The target was the divalent-cation tolerance protein CutA from Pirellulaceae: MDDRPQLVVCLTTVSDQQQAETLAQSLIDQHLAACVQIDAPIKSYYRWDGKICVDPEVRLVIKTAADQSDALMRGLQKLHPYTQPQIVMLPCSDADPGYVDWVRRSINGETRQ

The starting design was a 79-residue minibinder: SEAERKRRTAALLLALKNDLRGMETFIDNGDYEQARYVLRHVDEYVRELERILGDVARQEKDFADLMRIRVRLIIRLYQ

Modelled complex:
Amino acid sequence: MDDRPQLVVCLTTVSDQQQAETLAQSLIDQHLAACVQIDAPIKSYYRWDGKICVDPEVRLVIKTAADQSDALMRGLQKLHPYTQPQIVMLPCSDADPGYVDWVRRSINGETRQ
Amino acid sequence: SEAERKRRTAALLLALKNDLRGMETFIDNGDYEQARYVLRHVDEYVRELERILGDVARQEKDFADLMRIRVRLIIRLYQ
Repeated sequence: MDDRPQLVVCLTTVSDQQQAETLAQSLIDQHLAACVQIDAPIKSYYRWDGKICVDPEVRLVIKTAADQSDALMRGLQKLHPYTQPQIVMLPCSDADPGYVDWVRRSINGETRQ
Repeated sequence: SEAERKRRTAALLLALKNDLRGMETFIDNGDYEQARYVLRHVDEYVRELERILGDVARQEKDFADLMRIRVRLIIRLYQ
């Protein structure tokens, strides 16, 4: 039995709420994602330039079909406000079949009856 | 408004910081053409920040720190 992932969750971050909302709207409008969730602000800790940096950021959780992941990546590279954005794709090991169907319909421009 | 300018300045500084980190990574890996590509976008952020901050741009601490790093990376890129 071939149990390939049917969904991916994509994580990315932007600088503030307005950037997050603009990006989310664009991804939905272009059918690149079925759902975009915007998290409460987070802190990003990392080492750079000889010190530990802490930046306030806003994370987006993006849901789309696995076969749309290449198009989503290309779309994010064009739409993202950073020139070098952090973008991570996570294949879903499982998902509710009704949710998968809804995701596929959403990215194909279909609405449920 | 002043609040909107402050928010936009903070967002641009974070985007600039992100691009400088990416530029440094490309230089470290020997990907100099990609580093030069990123530098063009870094310079767009710098111009916008200078426009917003005006005459006091170099006195803003976060901007000044990032400009010092930018100079260091340019030296590495073209040495």

The site on CutA combined strand residues (Y46, W48, C53 and D55 to E57), loop residues (S15, D16, D49 and P81 to Q84) and the helical Q19. The binder's first helix made most of the contacts, while its second met the P81 to Q84 loop and its third reached W48 and D49. All structures and outcomes here were computed, not measured. Each candidate was built on and compared with the template, the best design up to that point.

The first candidate carried I69R, in the third helix, where isoleucine lay against the target's W48 and D49. Predicted affinity decreased. Arginine kept both contacts and formed a salt bridge with D49, but the binder's R72 already paired with that aspartate, so another positive charge may have offered little.

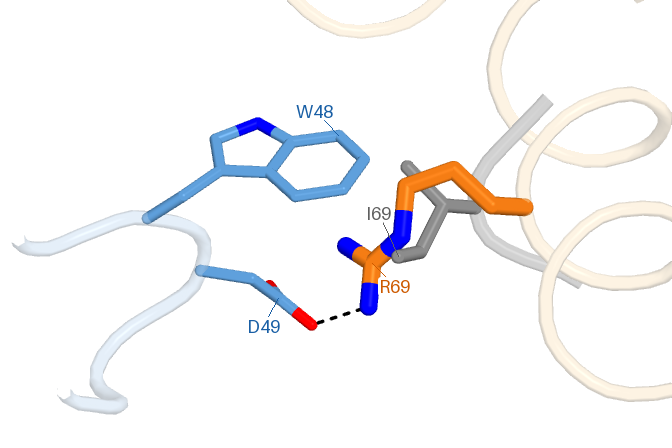
I69R beside the target's W48 and D49, with the old side chain gray, the new one orange and target residues blue. These views use one predicted model apiece and draw its polar contacts as dashes; a bond that most other predictions lack is treated as absent in the text.

Next came A15T and Q34R. The alanine, in the first helix, touched the target's Y82; the glutamine, in the second, had no stable partner. This was a better predicted binder and became the template. Threonine stayed against Y82 and hydrogen-bonded to CutA's S15 and Q19, while the binder's A11 lost its backbone bond to S15. R34 made no lasting contact, so the threonine's hydroxyl was the likelier cause, though neither substitution was tested alone.

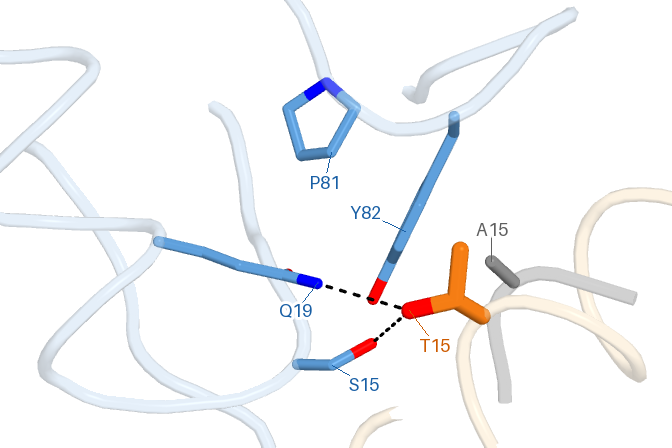
A15T with the target's S15, Q19, P81 and Y82.

L14H replaced a first-helix leucine resting against CutA's S15 and D55. The substitution was expected to hurt. Histidine hydrogen-bonded to the target's S15, D55 and Y82 and reached E57, yet those bonds perhaps failed to repay the cost of taking polar groups out of water.

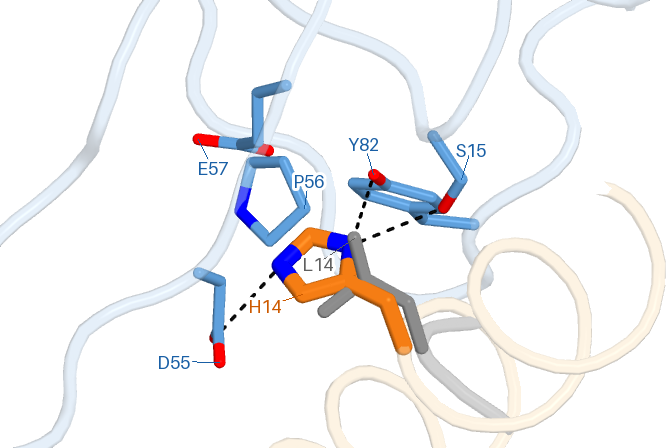
L14H among the target's S15, D55, P56, E57 and Y82.

A11L was paired with I69L. The alanine touched the target's D16, and the isoleucine its W48 and D49. Predicted affinity decreased sharply, and the binder could not be placed reliably. Leucine may have been too large at 11 or the wrong shape at 69; the two could not be separated.

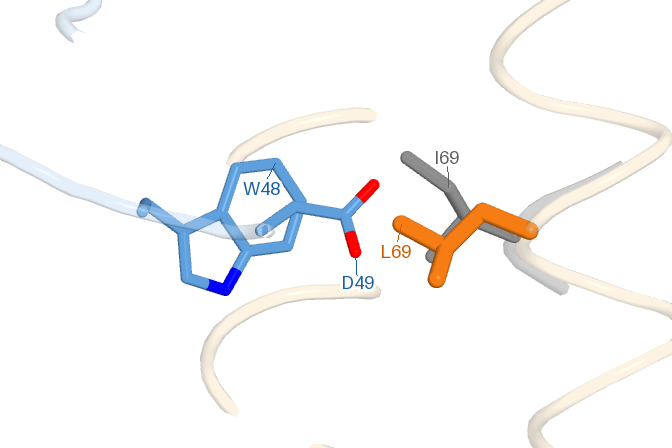
I69L beside the target's W48 and D49.

K17L and R21K both altered the first helix. The lysine lay along CutA's W48, C53 and D55, forming a salt bridge with D55, and the arginine lay against its Y46 and W48. The result was a much poorer predicted binder, with no dependable binding arrangement. Leucine could not supply that salt bridge, and lysine lacks the flat guanidinium group that suits aromatic neighbors; either might have mattered.

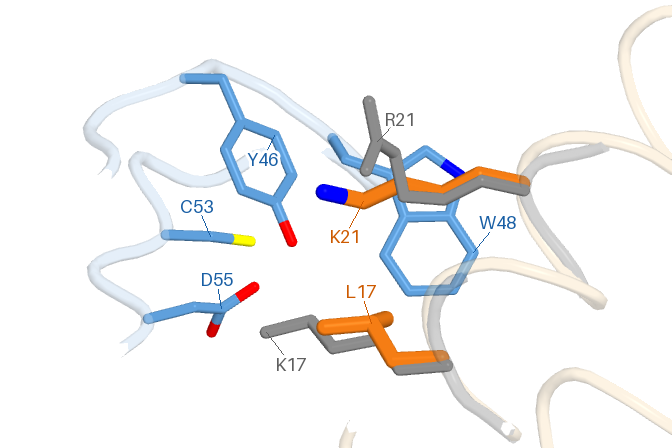
K17L and R21K overlaid on the template's pose, with the target's Y46, W48, C53 and D55.

E24D shortened a first-helix glutamate that hydrogen-bonded to the target's W48. Predicted affinity was essentially unchanged, and the template stayed. Aspartate preserved the bond, although the binder's L66 lost touch with W48. Either carboxylate apparently served.

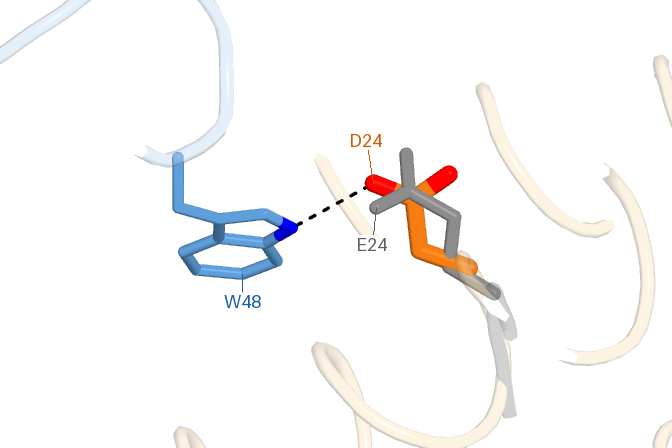
E24D beside the target's W48.

L14E put an acid in place of the leucine against CutA's S15 and D55. It was expected to reduce affinity greatly, and no trustworthy complex emerged. Beyond the loss of leucine's nonpolar surface, repulsion from the target's nearby D55 and E57 was a plausible cause.

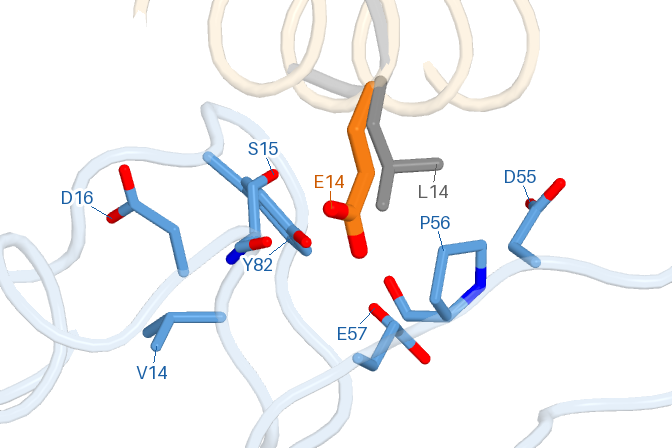
L14E overlaid on the template's pose, with the target's S15, D16, D55, E57 and Y82.

Y45K exchanged a second-helix tyrosine that hydrogen-bonded to the backbone of the target's P81. This substitution was expected to enhance affinity and was carried forward. Lysine only grazed P81, so the contacts did not explain the gain, but the tyrosine's bond was evidently dispensable.

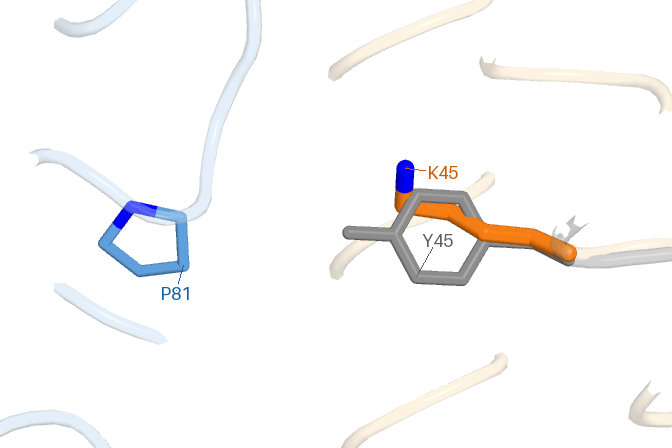
Y45K beside the target's P81.

T15W came with R21F. The threonine bonded to CutA's S15 and Q19 and touched Y82, while the arginine rested on its Y46 and W48. Predicted affinity decreased steeply. Tryptophan lay against the target's Q19, P81 and Y82 and bonded to the P81 backbone, but gave up the threonine's hydrogen bonds. Phenylalanine kept W48 and traded Y46 for Q84. Other contacts along the P81 to Q84 loop rearranged, suggesting that the new rings had shifted the helix.

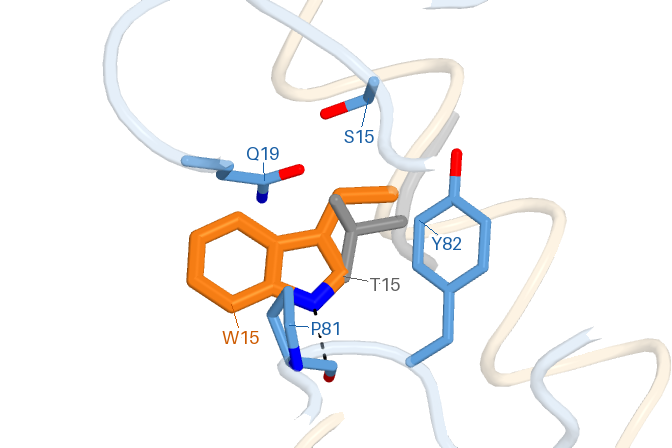
T15W with the target's S15, Q19, P81 and Y82.

L14M and R21M introduced methionines where leucine met the target's S15 and D55 and arginine its Y46 and W48. Together they were expected to hurt. Both kept those neighbors, and M14 also reached CutA's E57. However, the binder's T15 lost its backbone bond to S15 and K17 no longer nestled against D55, so similar contacts may have concealed a looser fit.

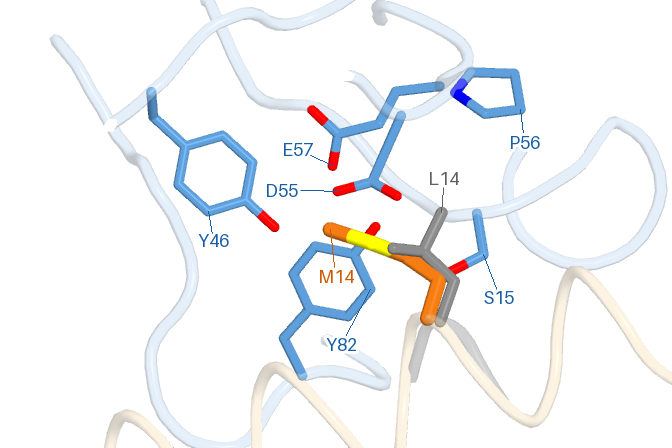
L14M among the target's S15, Y46, D55, P56, E57 and Y82.

The next candidate combined D19P and R72K. The first-helix aspartate hydrogen-bonded to both the backbone and side chain of CutA's T83, and the arginine formed a salt bridge with its D49. This was a poorer predicted binder. Lysine retained the bridge, whereas proline hardly reached T83 and the binder's T15 lost its bonds to the target's S15. Proline, which disrupts helices, was the likelier culprit.

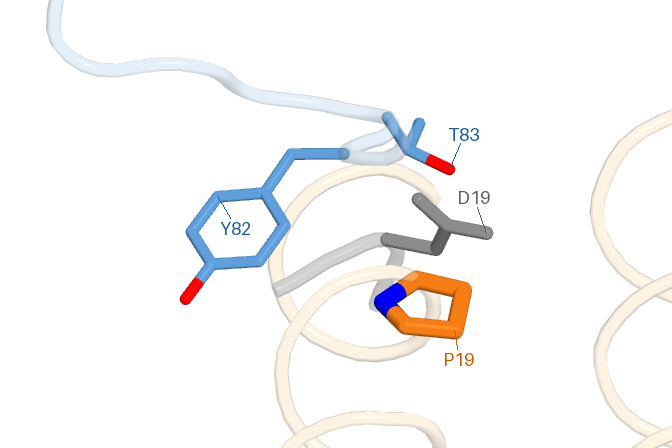
D19P beside the target's Y82 and T83.

T15E and D43R changed the threonine engaging the target's S15, Q19 and Y82, and a second-helix aspartate with no consistent partner. The pair was expected to reduce affinity severely, and the binder's position became uncertain. A long, charged glutamate may not have fitted the threonine's niche, though an indirect effect of R43 remained possible.

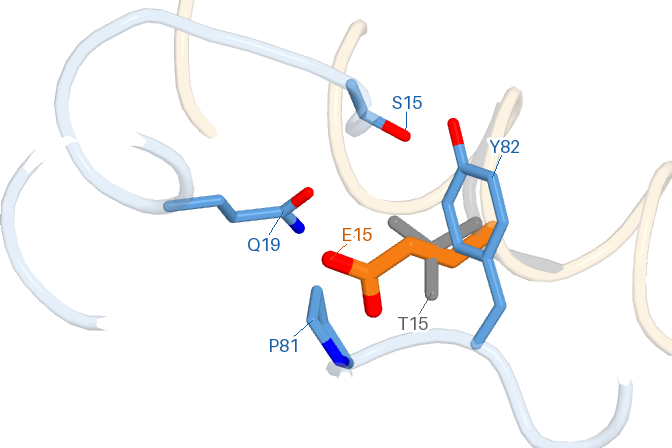
T15E overlaid on the template's pose, with the target's S15, Q19, P81 and Y82.

L14R was joined by N18H, also in the first helix. The leucine touched CutA's S15 and D55, and the asparagine its Y82. Predicted affinity decreased. Histidine stayed against Y82, while arginine bonded to the backbones of the target's S15 and P56. It formed no salt bridge with the nearby acids, which may have left its charge poorly compensated.

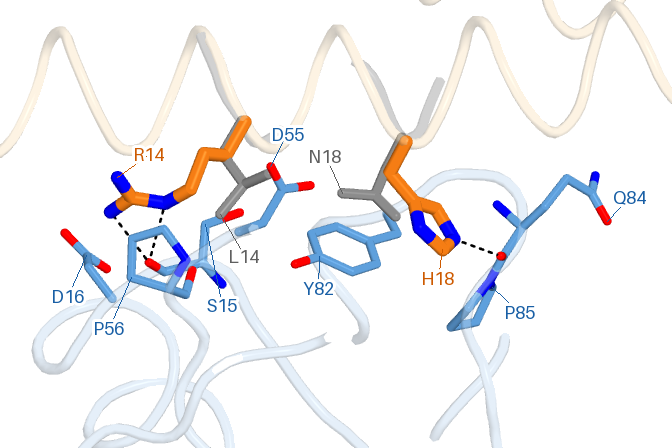
L14R and N18H with the target's S15, D16, D55, P56, Y82 and Q84.

L20Q and L66I altered leucines from the first and third helices that both touched the target's W48. They made a poorer predicted binder. Glutamine remained against the ring, but isoleucine lost steady contact. A thinner hydrophobic covering for the tryptophan was a reasonable explanation, although the contact from 66 had also vanished with E24D at no apparent cost.

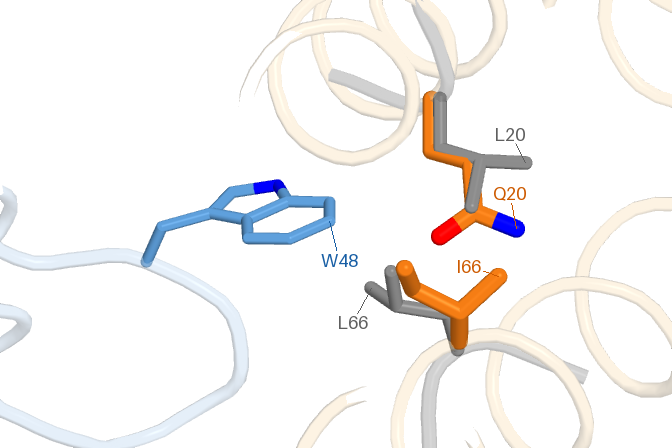
L20Q and L66I around the target's W48.

L14Y and L66M replaced the leucine against CutA's S15 and D55 and the one against its W48. A large decrease in predicted affinity followed. Methionine still touched W48, but tyrosine kept only D55. The binder's T15 lost its backbone bond to S15, and K17 its bond to Y46 and close fit against D55, as though the bulky ring had displaced the first helix.

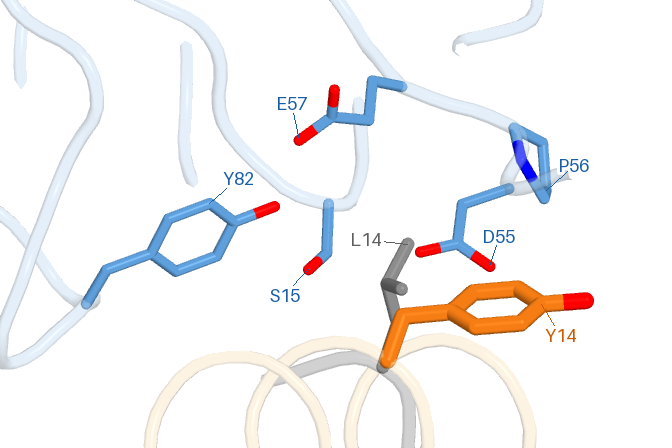
L14Y among the target's S15, D55, P56, E57 and Y82.

L14N and T15Q placed amides at the neighboring positions facing the target's S15 and D55, and its S15, Q19 and Y82, respectively. The combination was expected to hurt. Asparagine touched D55 and bonded to CutA's P56 backbone, while glutamine kept only Y82. New polar contacts elsewhere apparently did not make up for both positions letting go of S15.

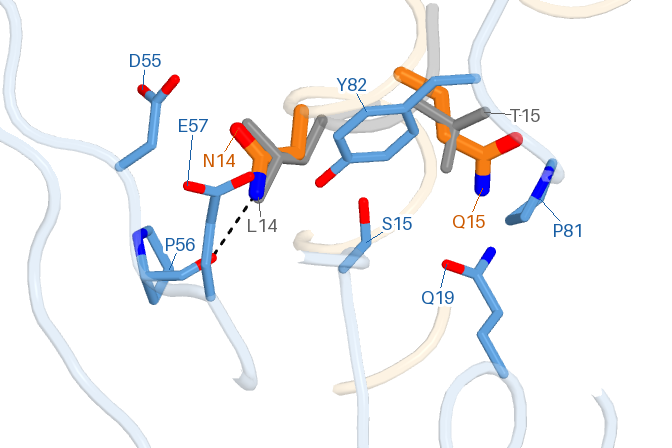
L14N and T15Q with the target's S15, Q19, D55, P56, P81 and Y82.

A11G accompanied V38L. The alanine touched the target's D16, and the second-helix valine its T83. Predicted affinity decreased. Glycine made a backbone bond to CutA's S15 while the binder's T15 lost its own, and leucine reached both T83 and Q84. Glycine's low helix propensity or leucine's different branching could have been responsible.

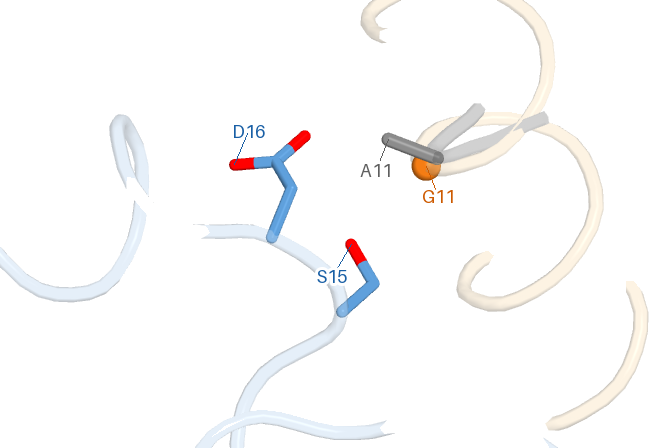
A11G beside the target's S15 and D16.

F26N and V38I changed a first-helix phenylalanine lying against the target's Q84 and the valine against its T83. Predicted affinity increased, and both substitutions were kept. Asparagine hydrogen-bonded to Q84, and isoleucine spanned T83 and Q84. The binder's R34, previously without a partner, now bonded to the T83 backbone and to Q84. The pair seemed to complement this polar loop better, though their shares were unknown.

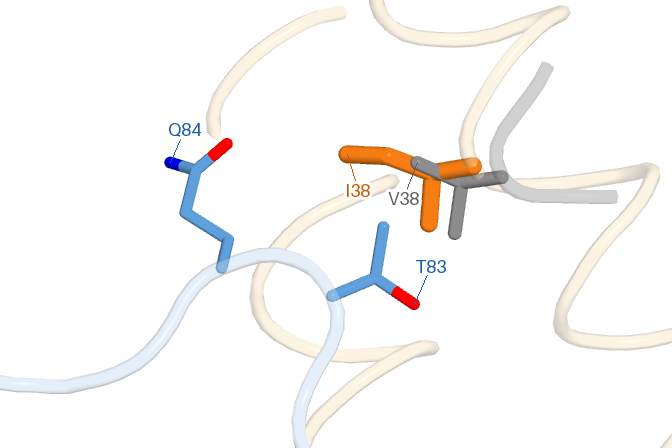
V38I beside the target's T83 and Q84.

That candidate was the best overall. Carrying A15T, F26N, Q34R, V38I and Y45K, it was a far better predicted binder than the start, with a confidently modelled interface: SEAERKRRTAALLLTLKNDLRGMETNIDNGDYERARYILRHVDEKVRELERILGDVARQEKDFADLMRIRVRLIIRLYQ

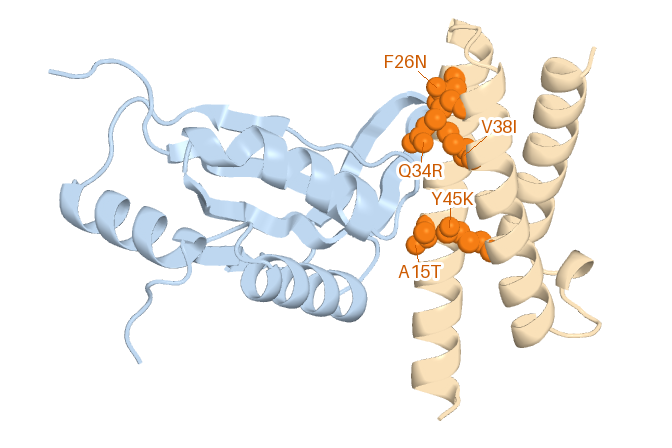
The final complex, with CutA pale blue, the binder pale orange and side chains that differ from the start as orange spheres.

For this target, the predictions favored a first helix with alanine at 11, leucine at 14 and a small hydroxyl-bearing threonine at 15, set against CutA's S15, D16, Q19, D55 and Y82. Every candidate that replaced L14 fared worse, even when it gained hydrogen bonds. Around the target's Y46 and W48, they favored the binder's long, basic K17 and R21, hydrophobic L20, L66 and I69, and either acid at 24, with K17 and R72 pairing with CutA's D55 and D49. The target's T83 and Q84 were best served by polar partners at 19, 26 and 34 alongside isoleucine at 38, and lysine was preferred to tyrosine at 45.

The predictions argued against acidic, polar or aromatic residues at 14, larger side chains at 15, proline or glycine in the first helix's contact face, and arginine at 69. Many of these preferences came from paired substitutions, so they were firmest for positions 14, 24, 45 and 69, which were each varied alone.